# Designing a minibinder for a metal-dependent transcriptional regulator

The target is a metal-dependent transcriptional regulator from Chloroflexota.

Target sequence: MKHDSFNESAEMYLKPISELADGDESISIAAIAGQLGISSVSATEMVHRLKDRGLLEHTQYKGVHLTDKGQRKANALIRAHHL

Starting binder sequence: PSRKEIKEIYKKILKILKKIIEKYLPKDEILISLLGLITGDVNEPEPNLKDVRQMIIDLSKDIVKRIKAQ

In silico complex, binder last:
């Protein structure tokens, strides 16, 4: 069961975002929302939080991509998890 | 209705939602950001109209929620 209070867990979304990007591709908010099973508003909020932490770049009409810092964090999370 | 007719309906709805946000929620960066993304998507040559519809629904629900919370 997912808790609405795990804002610290915005970084847990780096793994699915990295998997959607399949390299250096930009990803749409609709794709992120669909992958995570959340509303587009919630996906936009999460993207803004990750952007504020330097983990994503968001450009109007181009979607989002992981920064170098964001990609390194995503890779570390992927390697640390066996699930 | 045709894809062209649906596309035009969504554009009209987005214009209305834009005016509502500008009047009641002018500092809401999240809703303004999502509005811009939907507007871009609907203006693509072949937009995913199911995705546009769902994003409009999501935006509309949160506009009402945030106006009520003021």
């Amino acid at each position: 069961m997912k808790h609405d209070s795990f804002n610290e867990s915005a970084e847990m979304y780096l793994k699915p975002i990295s998997e959607l990007a399949d390299g250096d591709e930009s990803i749409s908010i609709a794709a992120i929302a669909g992958q995570l099973g959340i509303s587009s508003v919630s996906a936009t909020e999460m993207v803004h939080r990750l952007k504020d932490r330097g983990l994503l770049e968001h450009t109007q009409y181009k979607g989002v991509h992981l920064t170098d810092k964001g990609q390194r964090k995503a890779n570390a999370l992927i390697r640390a998890h066996h699930l | 209705p045709s894809r062209k007719e649906i596309k035009e309906i969504y554009k009209k709805i987005l214009k209305i939602l834009k005016k509502i946000i500008e009047k009641y929620l002018p500092k809401d960066e999240i809703l303004i950001s999502l509005l811009g993304l939907i507007t871009g998507d609907v203006n693509e040559p072949e937009p995913n109209l199911k995705d546009v519809r769902q994003m409009i629904i999501d935006l509309s629900k949160d506009i009402v929620k945030r106006i009520k919370a003021q």

Every structure and binding outcome here comes from prediction, and none has been measured.

## Helix 2 and its margins

Is there any binding penalty from changing the binder by T39V? None; the prediction is a bonus. Neither threonine nor valine at this helix 2 position keeps steady contact with the target, although binder S33 now rests against target H48. The contacts at position 39 do not explain the gain. This variant becomes the template, the best design so far, on which the next change is made and judged.

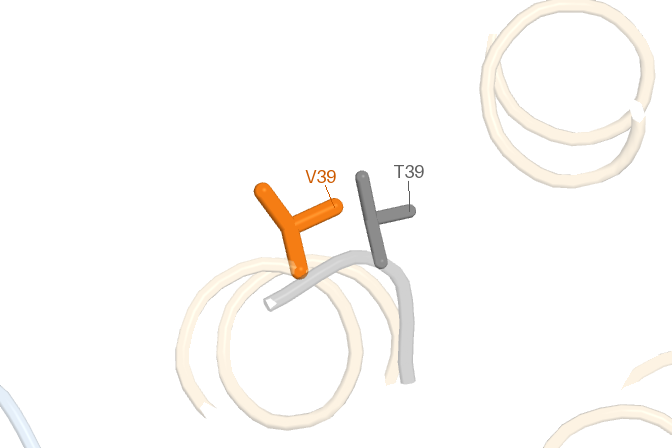
T39V has no target residue near enough to draw; close-ups show the old side chain in gray, the new in orange and target residues in blue. Throughout, dashed lines are the polar contacts of just the one model drawn; the discussion ignores those that don't recur across predictions.

Does E29H cost us anything in binding? Yes, some predicted binding is lost. The binder's glutamate on helix 2 only grazes target H48, and the histidine does the same. Losing the negative charge may matter, but such faint contacts offer no clear explanation. The template keeps E29.

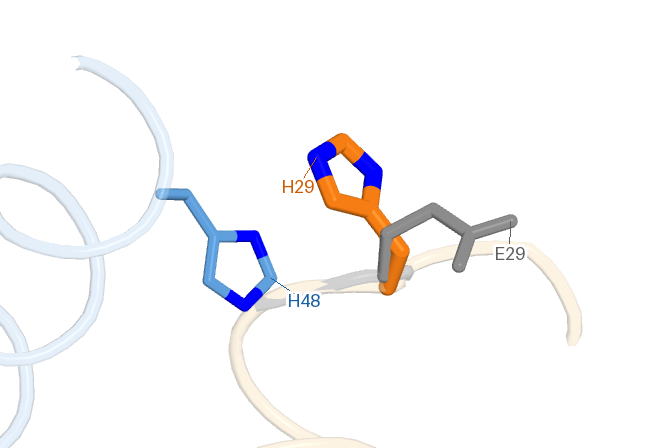
The binder's E29H change beside target H48.

Would you keep the L31A variant or drop it? Drop it; predicted binding suffers badly. In the template, L31 on helix 2 lies against target V41, pairing one hydrophobic side chain with another. With alanine, the binder cannot be placed reliably on the target. A methyl group is probably too short to cover the valine as leucine does.

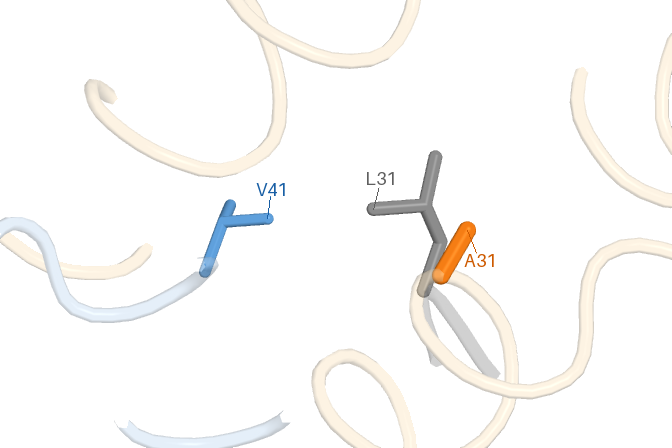
L31A on the binder, shown with target V41.

Does S33T improve or worsen binding? It worsens the prediction sharply, so serine stays. Binder S33 hydrogen-bonds to target H48 and sits against it, whereas the threonine variant has no dependable bound structure. Threonine retains the hydroxyl, so the likely trouble is its extra methyl group, which could crowd the site or turn the hydroxyl away.

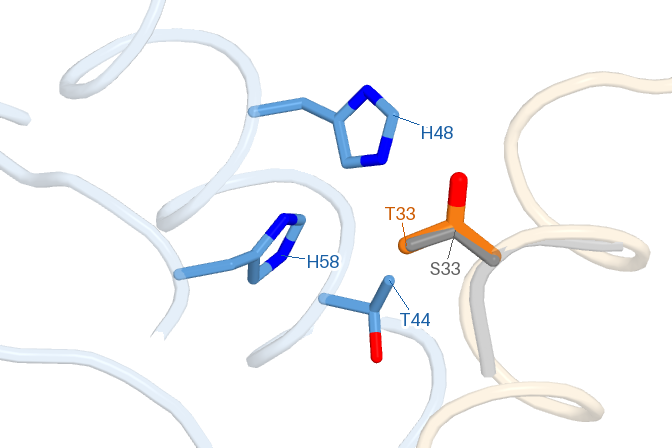
S33T laid onto the template's pose, with target T44, H48 and H58.

## The hydrophobic contacts of helices 2 and 3

Does the M55N variant lose or gain affinity relative to the template? It loses a great deal of predicted affinity and is set aside. From helix 3, binder M55 reaches target I29 and A30; with asparagine, the binder's placement becomes uncertain. A long, flexible, nonpolar side chain plausibly fits this greasy patch better than a short amide that needs hydrogen-bond partners.

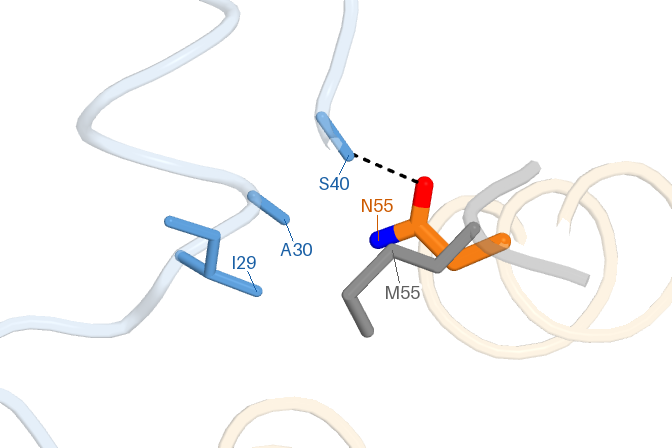
M55N near target I29, A30 and S40.

Does L34A strengthen or weaken the complex? It greatly weakens the modelled complex, and leucine is retained. Binder L34 on helix 2 nestles among target S40, V41 and T44, while the alanine variant yields no convincing arrangement. Trimming the side chain probably leaves a gap against this target helix.

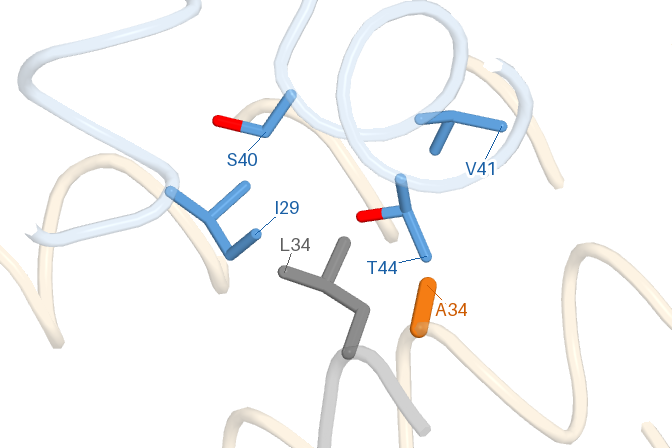
L34A with target I29, S40, V41 and T44.

Any binding penalty from I30Y? Yes, a heavy one is predicted. Binder I30, also on helix 2, lies along target T44, E45 and H48, and tyrosine leaves the binding geometry unresolved. Extra bulk helps only where there is room, and the aromatic ring may be too large here. The template keeps isoleucine.

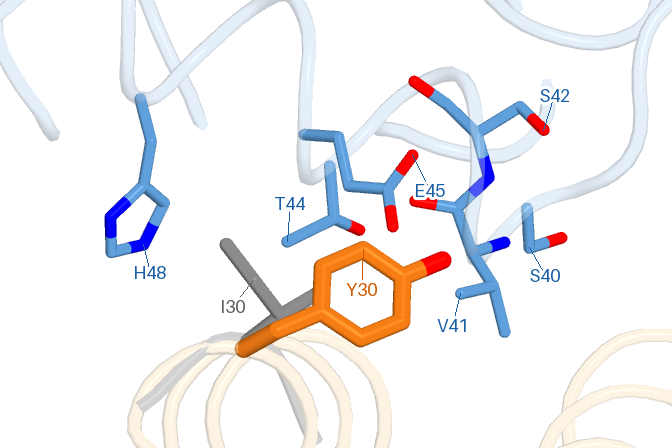
I30Y laid onto the template's pose, with target residues including T44, E45 and H48.

## The charged side of helix 3, and helix 1

Does D58S cost us any binding? Yes, much of the predicted binding goes, so aspartate stays. Binder D58 on helix 3 sits against target S39 and S40, hydrogen-bonding to the backbone and side chain of S40. The serine variant has no trustworthy placement. Its short, neutral side chain probably cannot reproduce the carboxylate's bonds.

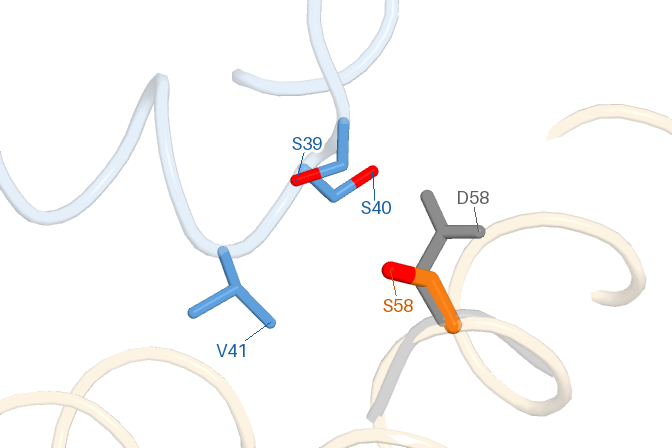
D58S overlaid on the template's pose, beside target S39, S40 and V41.

Should we keep the Y10D variant or drop it? Drop it; computed binding suffers. Position 10 is on the binder's helix 1, where neither residue makes lasting contact with the target, so the interface does not explain the loss. One possibility is that tyrosine supports the binder's own fold better than a small, charged aspartate.

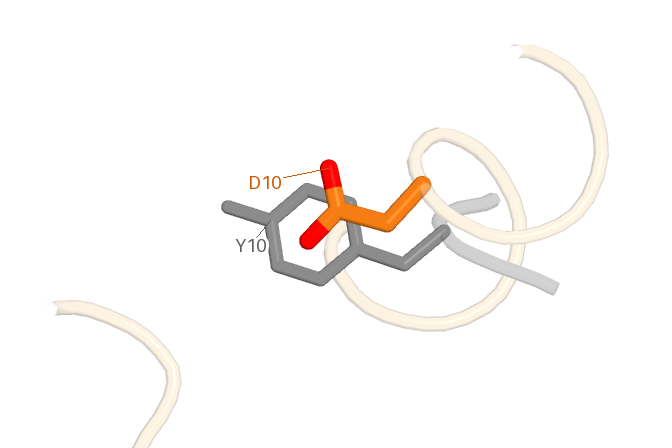
Y10D, with no target residue close enough to show.

Can you tell whether R66K improves or worsens binding? It makes predicted binding far worse, and arginine remains. Binder R66 on helix 3 forms a salt bridge with target E45, but the lysine variant cannot be positioned with confidence. Both residues are positive, which suggests that arginine's reach and broad, hydrogen-bonding tip matter beyond charge alone.

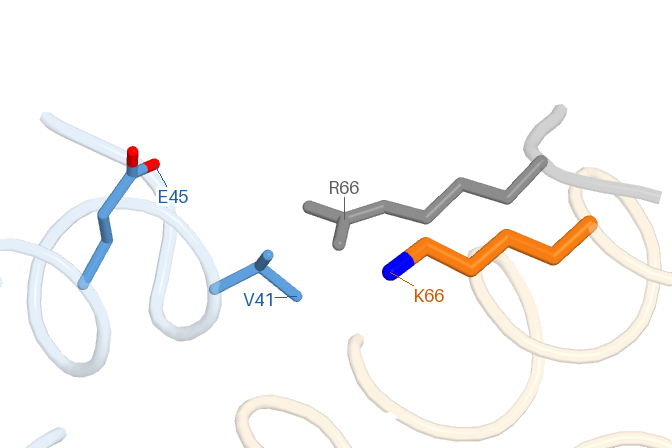
R66K with target V41 and E45.

Relative to the template, does the D58E variant lose or gain affinity? Its expected affinity falls steeply, so it is discarded. Binder D58 hydrogen-bonds to target S40, whereas glutamate gives no reliable complex. The charge is unchanged, so the extra methylene probably carries the carboxylate out of position.

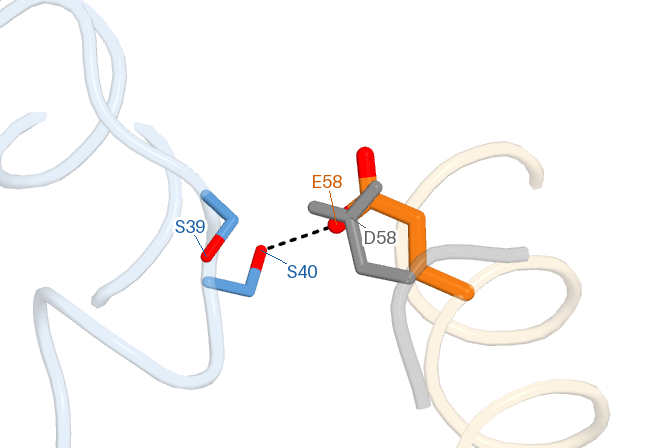
D58E beside target S39 and S40.

Does D62E strengthen or weaken the complex? It strengthens the predicted complex and joins T39V in the template. Both acids at this helix 3 position lean on target V41, and binder L37 gains contact with target G63. Glutamate may fit the valine better, and it generally favors helices more than aspartate does. The same swap thus has opposite outcomes at binder positions 58 and 62.

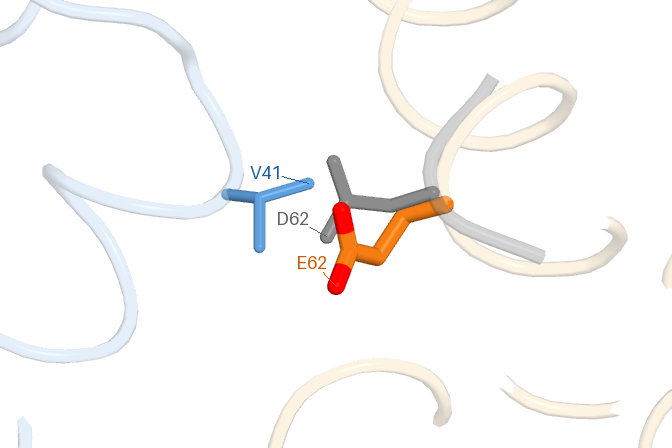
D62E next to target V41.

Is there a binding penalty from E62K? Yes, the predicted penalty is large, and glutamate stays. Binder E62 touches target V41, while lysine leaves the bound arrangement in doubt. Lysine also has a hydrocarbon stem to offer the valine, so charge reversal is the likelier cause, perhaps through repulsion of binder R66 a helical turn away.

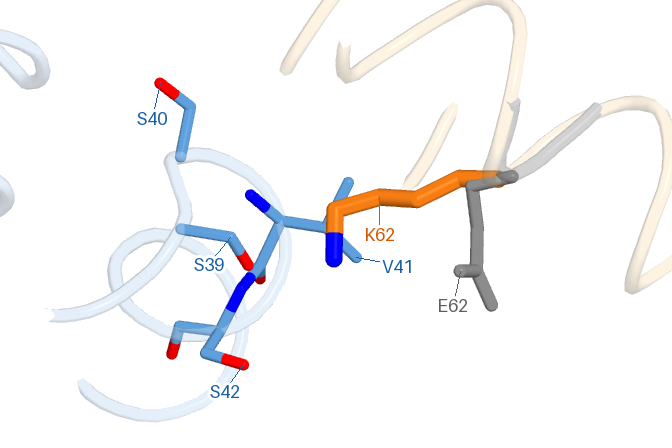
E62K laid onto the template's pose, with target S39, S40, V41 and S42.

## Along the target helix from S40 to E45

Does L34A cost us anything now that the template carries E62? Yes, predicted binding again drops severely, and the change is rejected. Binder L34 still fits against target S40, V41 and T44, and alanine again gives no credible placement. The gain at position 62 apparently cannot make up for the missing leucine.

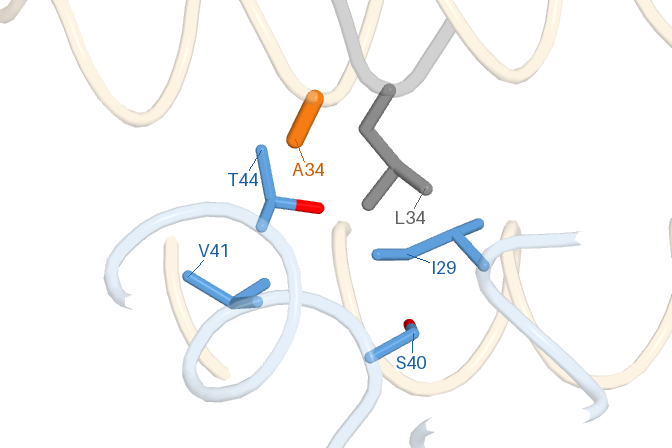
L34A among target I29, S40, V41 and T44.

Would you keep or drop the D58Y variant? Drop it; modelled binding suffers greatly. Binder D58 still touches target S40 and hydrogen-bonds to its backbone and side chain. With tyrosine, it is unclear how the proteins would meet. A bulky, neutral ring seems poorly suited to a spot occupied by a compact carboxylate.

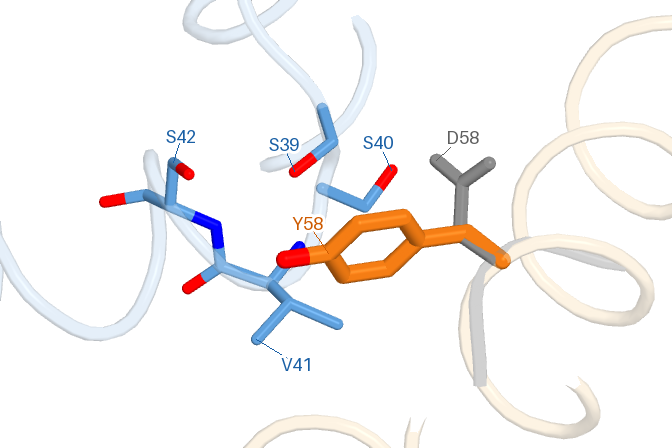
D58Y overlaid on the template's pose, with target S39, S40, V41 and S42.

Does D58Q improve binding or worsen it? It worsens predicted binding by a wide margin, so D58 remains. Glutamine can form hydrogen bonds, yet no dependable structure emerges when it replaces the aspartate bonded to target S40. Together with serine, glutamate and tyrosine, it suggests that this template depends on aspartate's combination of short reach and negative charge.

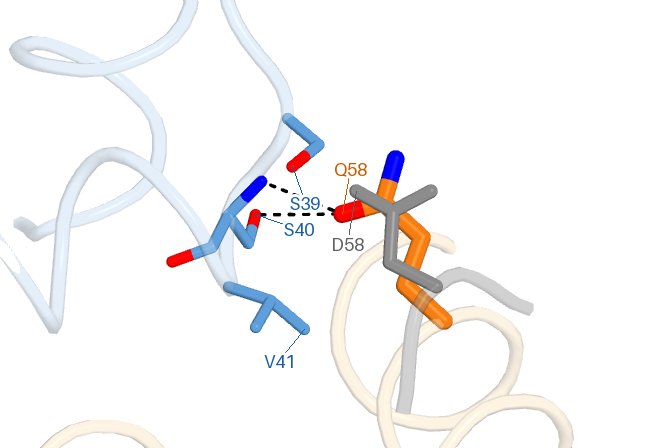
D58Q beside target S39, S40 and V41.

Does the R66K variant lose or gain affinity against the template containing E62? It loses heavily in predicted affinity, as before, and arginine is kept. Binder R66 still pairs with target E45, and lysine again leaves the binder's position unsettled. The repeat supports the idea that this salt bridge relies on arginine's geometry.

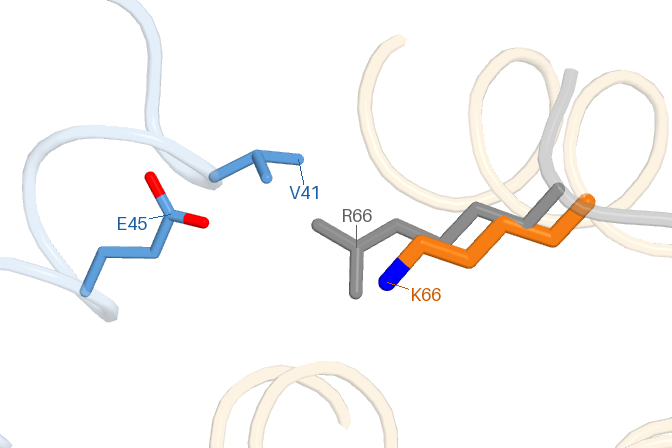
The binder's R66K change near target V41 and E45.

## The target's loops and strand around Y61

Does G40H strengthen or weaken the complex? It strengthens the modelled complex and is carried forward. Binder G40 on helix 2 only brushes target Y61. Histidine hydrogen-bonds to target S26 and settles against target S28, Y61, K62 and G63. Its neighbor, binder D41, now touches target S28 and hydrogen-bonds to the backbone of target I29 and A30.

Meanwhile, binder D58 loses its hydrogen bonds and packing with target S40. The new contacts appear to outweigh that loss, plausibly because histidine offers both a flat ring and polar nitrogens where glycine has no side chain.

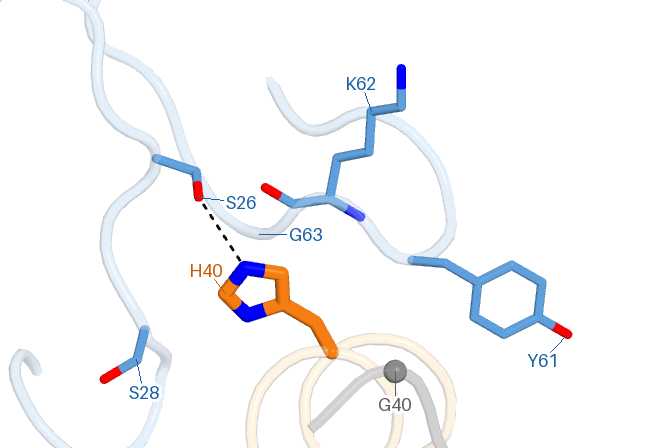
G40H with target S26, S28, Y61, K62 and G63.

## The whole interface

The best design combines T39V, G40H and D62E, and is predicted to bind far better than the starting binder.

Final binder sequence: PSRKEIKEIYKKILKILKKIIEKYLPKDEILISLLGLIVHDVNEPEPNLKDVRQMIIDLSKEIVKRIKAQ

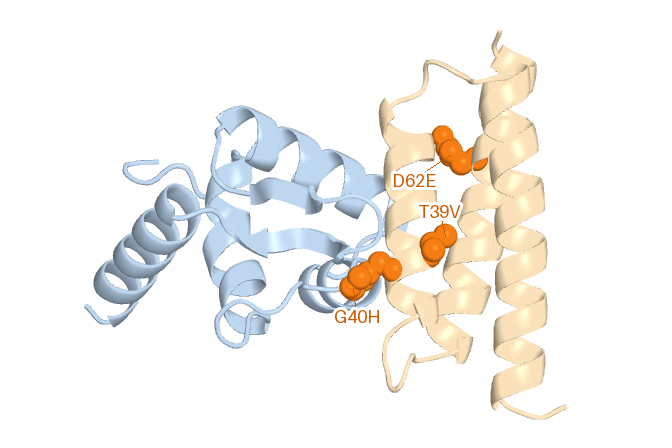
The final complex, with the target in pale blue, the binder in pale orange and side chains that differ from the start as orange spheres.

The predictions favor a hydrophobic center on the binder: I30 against target T44, E45 and H48, L34 against target S40, V41 and T44, and M55 against target I29, A30 and S40. Binder L37 adds contact with target I29 and G63, though no variant tests it.

Around that center, they favor a small hydroxyl at binder position 33 for target H48, glutamate at 62 beside target V41, and arginine at 66 for target E45. Binder H40 extends the interface toward the target's loops, with binder D41 bonding to the target's backbone and binder V39 now meeting target Y61. Binder L31 and D58 make no steady target contact in the final complex, but every replacement tried in earlier templates is strongly disfavored, so keeping them is the cautious choice.

The predictions argue against trimming binder L31 or L34 to alanine, putting a short polar residue at 55, adding bulk at 30 or 33, and reversing the charge at 62. They also disfavor E29H and Y10D, despite little or no target contact there. Even conservative changes such as S33T, D58E and R66K fare poorly, suggesting that this target's polar sites call for the exact length and shape of a side chain as well as its chemistry.